Substitutions in a minibinder against a Xanthomonadales DUF3293 domain-containing protein

An arginine on one strand of the target, a DUF3293 domain-containing protein from Xanthomonadales, meets both the backbone and the side chains of a 92-residue minibinder. All structures and binding effects described here are computed, and none has been measured experimentally.

Target sequence: MDPAALHRLYAACHYDVRLPGGGRATLRIGEPLPAPLADWLADAPFAAFITAYNPRSRLQSAAHNRAAQRTLLREIRSVAGARVLPGAGHLPGQRWREPSLLVAGLALTAVDTLACRHSQNAIVLAHRNAATQLRGYGDMRNDV

Starting binder sequence: MEGYSEDQLEEVLDQVFFEFSQEDMKEFARLARESIRDDPAPELSPEEVEEIIEDLEEDPSFVTYYLGYIPVSVIRDFLISYFKKNGLEIPQ

Predicted starting complex, target first:
């Protein structure tokens, strides 16, 4: 799939996050941060929605994806002050779901390093005071 | 749900995971920790087992990332109990 098609696909996705007490908040590209996630974000400037699933958007086995996600979670939790909520990306009306993490407390350069280490085409940045942003890498890197 | 594969159970879990109360999530994570400690997967070192246990004690909501180390029967029994407790019909 070409980069423009991937961008449109990612922009159409819903990025669901499980709130600490239960319940769901959904991030959408181009929309403001939902209030429950603003509360969770506290004084951090942004959170990143990231996954280790399906590097380069190539389907992997469930076992490979779970192992990669465990590695990603370990890497994030090794950073002092990092906070994580579980989530999943999905397309409304389709069965496809991709388990993911919402992460706060990392510098953007650290987030970019993790995303590239896990060969991800893009992440979602949830900003405190701006519309939720798609951040691309490699062939999708054209919005800075 | 008795004939469900691991993938089918994971799919059901993904549908209801966001709706688990704190208490349901803590209970699922407790069962997960118990089963992982009592019958650790052969590919896990003792250090990895303890890391997983500590992770789930710190934040039960990440139990879904360790499903491959939880016996299928534990997942199935929890989901059956969850659906009964909440007056929900088990998916076919």
């Amino acid at each position: 799939m070409d980069p423009a098609a991937l961008h449109r696909l990612y922009a159409a996705c819903h990025y669901d996050v499980r709130l600490p007490g239960g319940g769901r908040a959904t991030l959408r590209i181009g929309e403001p941060l939902p209030a429950p996630l603003a509360d969770w974000l506290a004084d951090a400037p942004f959170a990143a929605f990231i996954t280790a699933y399906n590097p380069r958007s190539r389907l992997q086995s469930a076992a490979h994806n779970r192992a990669a996600q465990r590695t990603l979670l370990r890497e994030i939790r090794s950073v002092a002050g990092a906070r994580v909520l579980p989530g999943a990306g999905h397309l409304p009306g389709q069965r496809w779901r991709e388990p993911s993490l919402l992460v706060a407390g990392l510098a953007l350069t650290a987030v970019d390093t993790l995303a590239c280490r896990h060969s991800q085409n893009a992440i979602v940045l949830a900003h405190r005071n701006a519309a939720t942003q798609l951040r691309g890498y490699g062939d999708m890197r054209n919005d800075v | 749900m008795e004939g469900y594969s691991e993938d089918q159970l994971e799919e059901v879990l993904d549908q209801v995971f966001f709706e688990f109360s704190q208490e349901d999530m803590k209970e699922f994570a407790r069962l997960a920790r118990e089963s992982i400690r009592d019958d650790p997967a052969p590919e896990l070192s003792p250090e990895e087992v303890e890391e997983i246990i500590e992770d789930l004690e710190e934040d039960p909501s990440f139990v879904t990332y360790y499903l491959g180390y939880i016996p299928v029967s534990v997942i199935r029994d929890f989901l059956i109990s969850y659906f009964k407790k909440n007056g929900l019909e088990i998916p076919q």

That arginine, Arg18, lies near target Pro86, which joins Leu73, Val84 and Leu101 in a nonpolar patch. A target helix also presents Arg66, Arg70, Arg74 and Arg77. Each candidate is made from the template, meaning the best design so far, and is compared with it.

The first candidate changes binder Glu51 to Trp and Tyr66 to Gln. Glu51, in helix 3, forms a salt bridge with target Arg74, while Tyr66, in helix 4, rests against Arg70. Predicted binding is essentially unchanged. The tryptophan lies across target Leu73, Arg74 and Arg77, and the glutamine still meets Arg70, so added packing may offset the lost charge pair. The starting design remains the template.

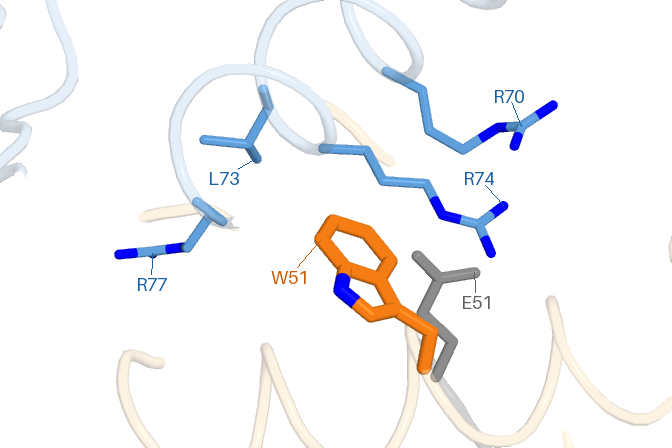
Glu51 to Trp, with the old side chain in gray, the new one in orange, and target Arg70, Leu73, Arg74 and Arg77 in blue. In every panel, a dashed line is a polar contact in that particular model; some don't hold up in repeat predictions, and the text doesn't count them.

Binder Tyr66 to Asp replaces the ring against target Arg70 with a short acid. The modelled interaction is about as strong as before, and the template stays. Binder Asp66 and Asp55 both pair with Arg70, while binder Tyr69 loses its hydrogen bond to it, suggesting an even exchange.

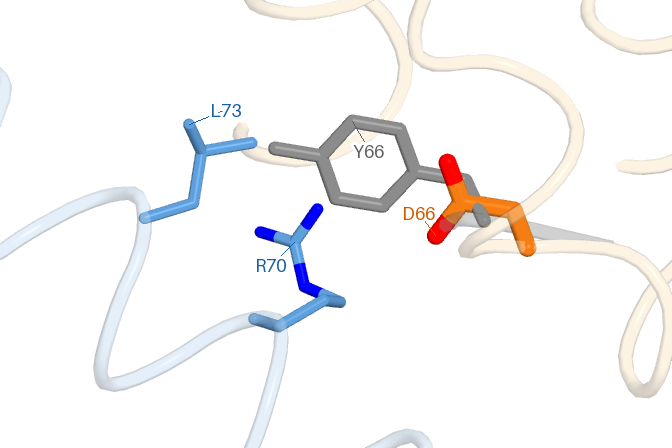
Tyr66 to Asp, beside target Arg70 and Leu73.

Binder Asp59 to Asn removes the charge from a loop residue that forms a salt bridge with target Arg77. The substitution is computed to be neutral and is not kept. Asparagine only grazes the arginine, which implies that this bridge contributes little, perhaps because binder Asp55 also pairs with Arg77.

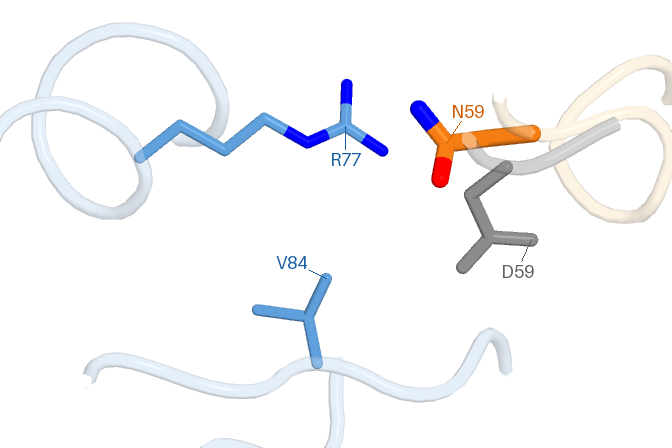
Asp59 to Asn, with target Arg77 and Val84.

In binder helix 4, Tyr65 to Val replaces a residue that contacts target Gln69, Pro86, Pro99 and Leu101 and hydrogen bonds to the backbone of Ser100. Predicted binding is improved, and this candidate becomes the template. Valine sits against Gln69, Arg70 and Leu73 on the target helix. A compact nonpolar group may let the two helices fit together well enough to outweigh the lost hydrogen bond.

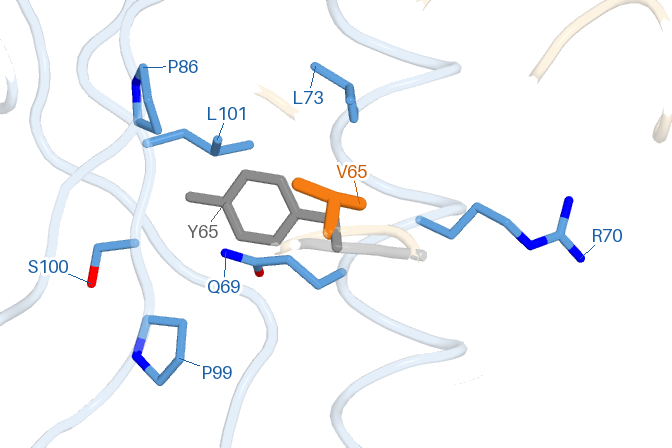
Tyr65 to Val, among target Gln69, Arg70, Leu73, Pro86, Pro99, Ser100 and Leu101.

Binder Leu44 to Gly strips the side chain from a loop position in marginal contact with target Arg70. By the model, the candidate is about as likely to bind as the template, which is retained. Glycine has no lasting contact with the target, so the leucine probably adds little to the interface.

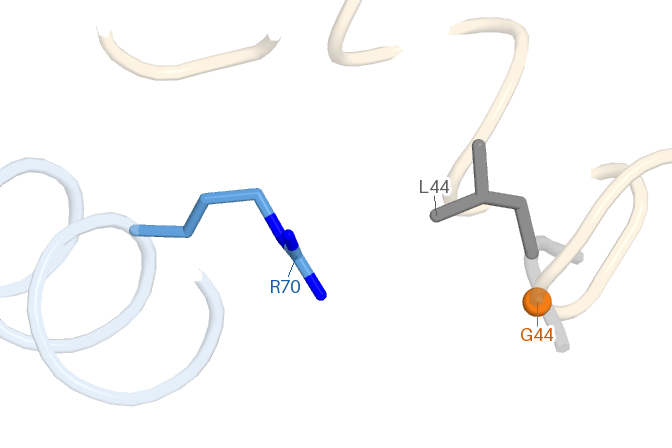
Leu44 to Gly, near target Arg70.

Another candidate combines binder Phe18 to Val with Met25 to Tyr. Phe18, in helix 1, lies against target Asp16, Val17, Arg18, Arg24 and Gly87 and shares a backbone hydrogen bond with Gly23. Met25, in helix 2, touches target Arg18. The modelled interaction gets much weaker, and the pair is dropped. Valine only brushes target Arg97, tyrosine hydrogen bonds to Arg18, and the binder shifts, losing the packing of its Phe17 against Arg18 and Pro86. Removing the broad Phe18 contact is a plausible cause, although the two effects cannot be separated.

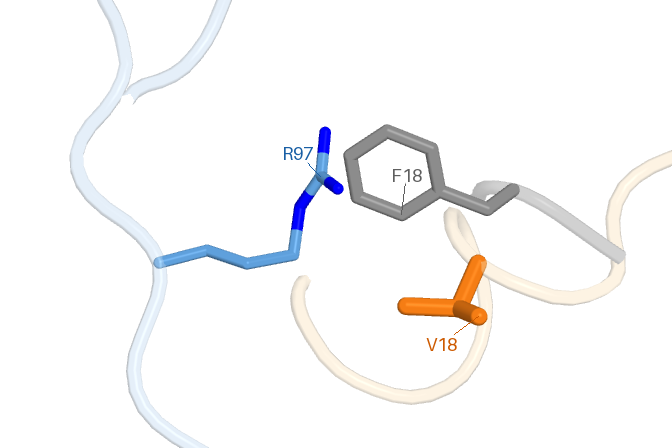
Phe18 to Val near target Arg97, with the old binder overlaid on the new pose.

Binder Phe20 to Glu alters the loop after helix 1, where the residue's backbone hydrogen bonds to target Arg18. The result is a poorer predicted binder and is set aside. Glutamate lacks that bond and scarcely reaches target Gly23, while binder Phe17 and Phe18 lose some of their packing. A charge here may unsettle the loop that positions both rings.

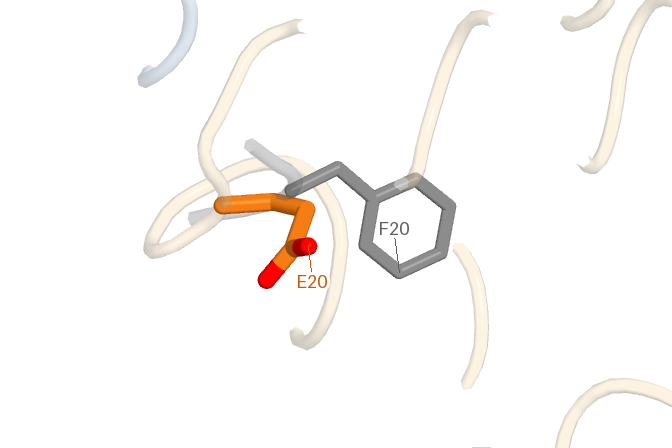
Phe20 to Glu, with the old binder overlaid on the new pose and no target residue close enough to draw.

At the same binder position, Phe20 to Ile puts a branched aliphatic side chain on the backbone that meets target Arg18. Predicted binding is greatly improved, making this the new template. The backbone bond persists, binder Gln22 and Ser61 add hydrogen bonds to Arg18, and binder Glu48 pairs with target Arg74, although Phe18 loses its bond to target Gly23. Isoleucine probably acts indirectly, keeping the loop nonpolar while shaping it to fit around Arg18.

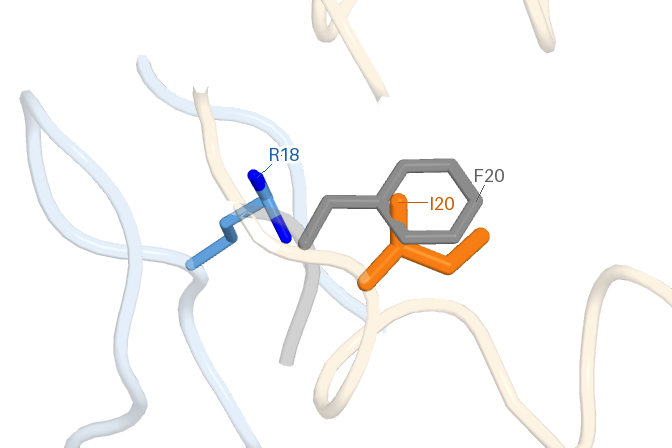
Phe20 to Ile, beside target Arg18.

Binder Leu44 to Tyr and Gly68 to Tyr add rings to a loop and to helix 4, where the old residues lightly touch target Arg70 and Arg66, respectively. Together they are computed to be strongly unfavorable and are not kept. Tyr44 finds no stable partner on the target, and Tyr68 only skims Arg66. The contacts do not explain so large an effect, though a ring in place of glycine might crowd the binder's own fold.

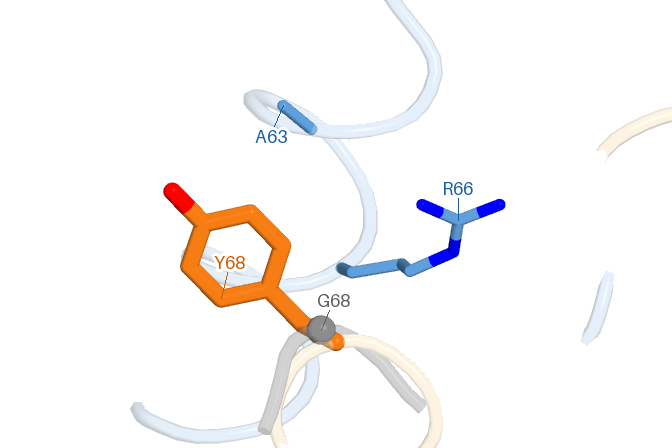
Gly68 to Tyr, with target Ala63 and Arg66.

Binder Phe62 to Leu shrinks a helix 4 residue that covers target Leu73, Val84, Leu85, Pro86 and Leu101. Predicted binding stays about the same, as does the choice of template. Leucine retains Leu73, Val84 and Pro86, and binder Tyr66 now also reaches Leu73. The patch appears to accept a smaller nonpolar side chain in place of the ring.

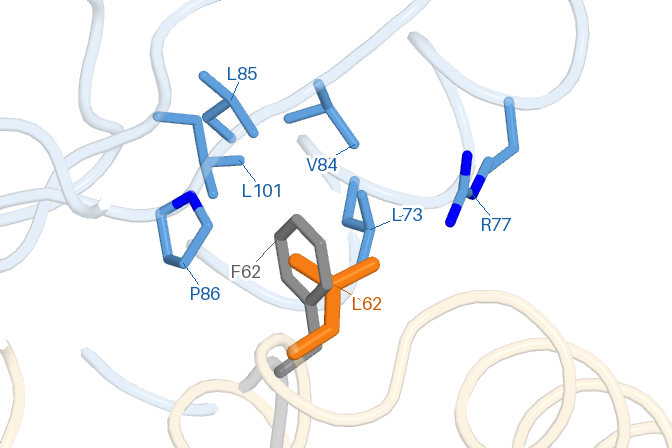
Phe62 to Leu, against target Leu73, Arg77, Val84, Leu85, Pro86 and Leu101.

In binder helix 3, Asp55 to Leu replaces an acid paired with target Arg77. The modelled interaction is neither clearly stronger nor weaker, so the template keeps aspartate. Leucine leans on target Leu73 and Arg77, while binder Glu58 takes up a salt bridge with that arginine, which may compensate for the missing acid.

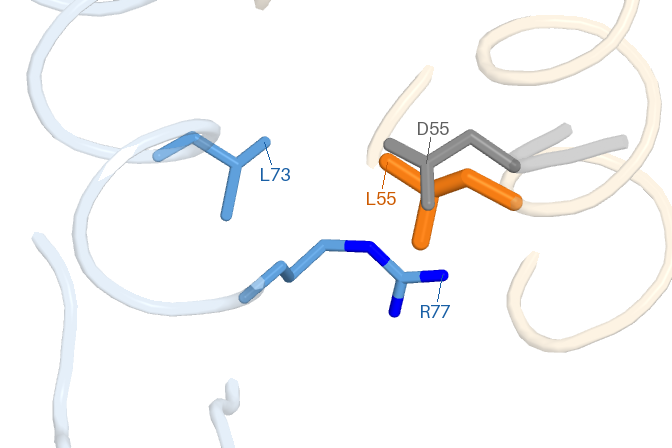
Asp55 to Leu, beside target Leu73 and Arg77.

Binder Met25 to Asp places an acid near target Arg18, which the methionine only brushes in this template. The candidate is far less likely to bind, by the model, and is discarded. Aspartate forms a salt bridge with Arg18, but the hydrogen bonds from binder Gln22 and Ser61 to that arginine disappear. The new pair may not repay the cost of disturbing these neighbors and drawing a charge out of water.

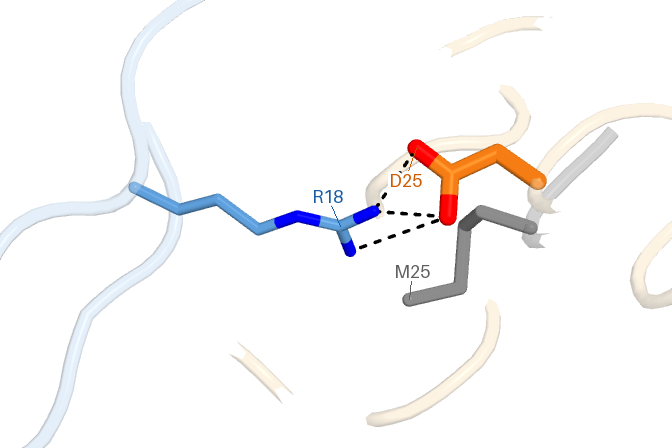
Met25 to Asp, beside target Arg18.

Binder Ser61 to Ala removes the hydroxyl from a helix 4 residue that hydrogen bonds to target Arg18 and touches Pro86. The computed effect is negligible, and serine stays. Alanine makes only faint contact with either residue. This hydrogen bond therefore seems dispensable, and its loss alone is unlikely to explain the Asp25 result.

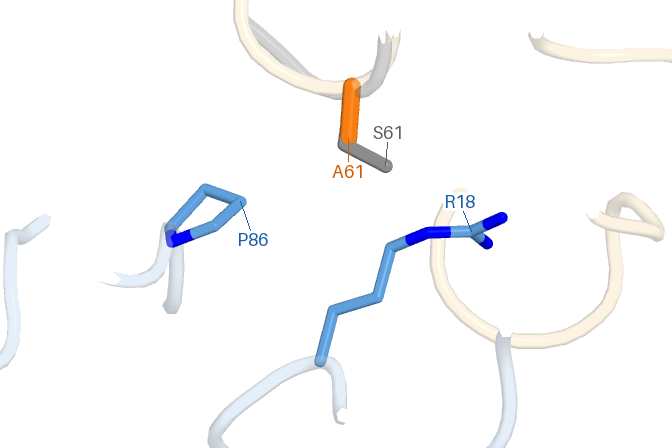
Ser61 to Ala, with target Arg18 and Pro86.

Binder Met25 to Glu brings a longer acid to the position lightly touching target Arg18. Predicted binding is sharply reduced, and the template keeps methionine. Glutamate also pairs with Arg18, while binder Glu6 and Glu10 lose their bridges to target Arg66 and binder Phe17 leaves Pro86. Since both acids fare poorly, methionine may serve as nonpolar support for this part of the binder, a role that a charged group cannot fill.

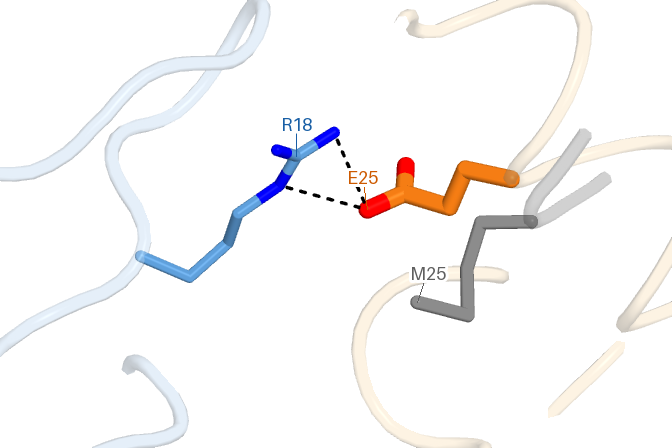
Met25 to Glu, beside target Arg18.

Binder Glu48 to Asp shortens a helix 3 acid that bridges target Arg70 and Arg74. It gives a comparable predicted binder and is not carried forward. Both salt bridges survive, presumably because the long, flexible arginines can adjust to the shorter reach.

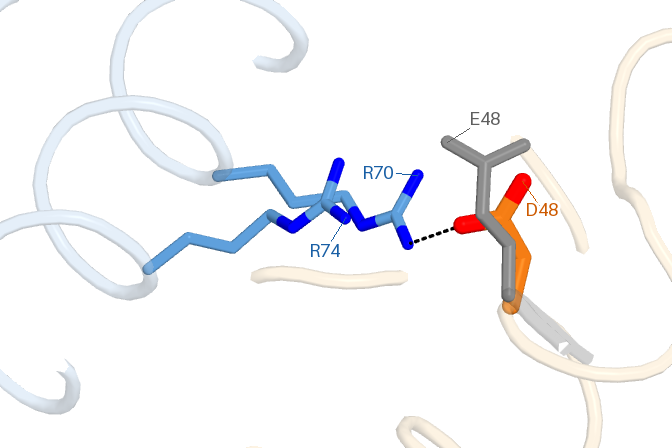
Glu48 to Asp, with target Arg70 and Arg74.

Binder Glu6 to Leu is next combined with Phe62 to Leu. Glu6, in helix 1, forms a salt bridge with target Arg66, and Phe62 covers the patch around Leu73 and Pro86. The modelled interaction gets stronger, and both substitutions enter the template. Leu6 lies along Arg66, Leu62 meets Leu73, Val84 and Pro86, and binder Asp14 gains a salt bridge with target Arg97. Because Leu62 alone is neutral on the same template, the gain probably depends on Leu6, by itself or in combination. Leucine may suit the hydrocarbon stem of Arg66 while nearby binder acids satisfy its charge.

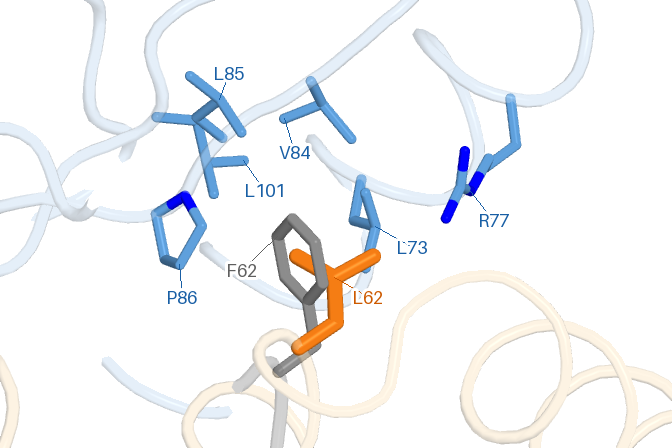
Phe62 to Leu in the paired substitution, with target Leu73, Arg77, Val84, Leu85, Pro86 and Leu101.

In binder helix 2, Gln22 to Val replaces a polar residue resting against target Gly21. Predicted binding is about unchanged, and glutamine is retained. Valine touches the same glycine, suggesting that this contact does not depend on an amide.

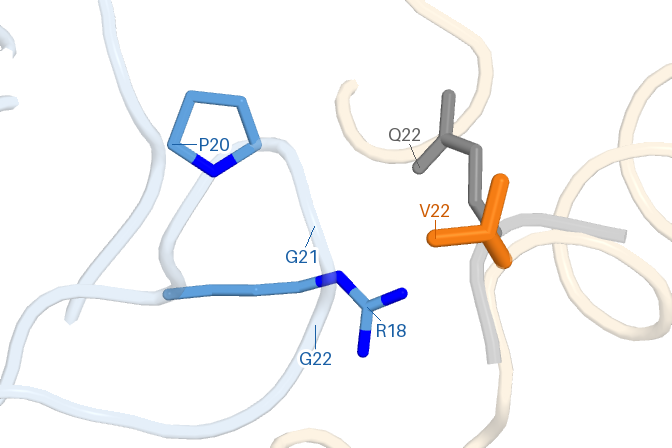
Gln22 to Val, near target Arg18, Pro20, Gly21 and Gly22.

Binder Phe18 to Met is paired with Glu58 to Asp. Phe18 contacts target Asp16, Val17, Arg18, Arg24 and Gly87 and, in this template, again bonds to the Gly23 backbone. Glu58, in helix 3, has no consistent target partner. The pair is computed to be roughly neutral, and the template stands. Methionine reproduces all of those Phe18 contacts, so a long nonpolar side chain seems able to fill a space that the short valine does not.

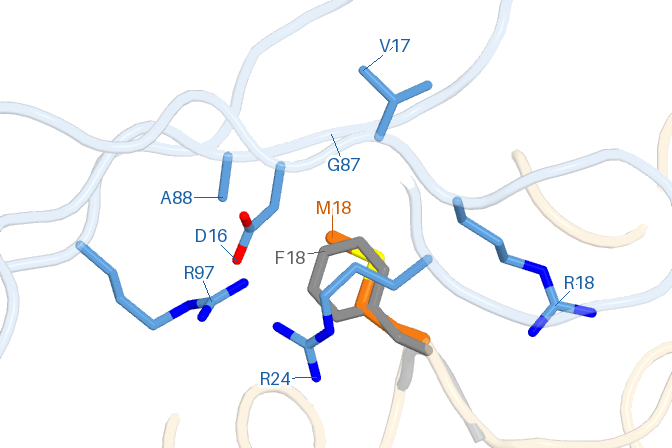
Phe18 to Met, among target Asp16, Val17, Arg18, Arg24, Gly87, Ala88 and Arg97.

The best design overall carries Glu6 to Leu, Phe20 to Ile, Phe62 to Leu and Tyr65 to Val. It is a far better predicted binder than the starting design, and its interface is modelled with confidence.

Final binder sequence: MEGYSLDQLEEVLDQVFFEISQEDMKEFARLARESIRDDPAPELSPEEVEEIIEDLEEDPSLVTVYLGYIPVSVIRDFLISYFKKNGLEIPQ

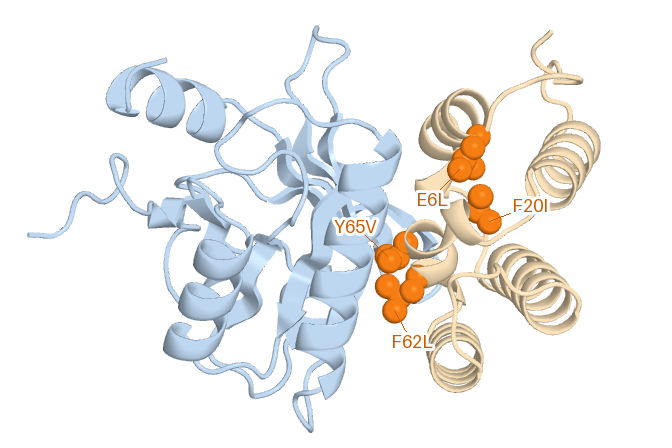
The whole final complex, with the target in pale blue, the binder in pale orange and the side chains that differ from the start as orange spheres.

Around target Arg18, the predictions favor a binder that offers backbone hydrogen bonds and nonpolar side chains. Binder Phe17 and Ile20 supply the bonds, with isoleucine much preferred to phenylalanine at position 20. Position 18 suits a large nonpolar residue, either phenylalanine or methionine, and position 25 does best with methionine among the residues tried. Facing target Leu73 and its neighbors, binder helix 4 does well with leucine or phenylalanine at position 62 and a compact valine at 65.

The target's other interface arginines are met by binder acids at positions 7, 10, 14, 19, 48, 51 and 55, with Leu6 packed beside target Arg66. The acids tested in helix 3 can be varied with little predicted effect. The predictions argue against acids at binder positions 20 and 25, even where a salt bridge with Arg18 forms, and against the combinations of Val18 with Tyr25 and Tyr44 with Tyr68.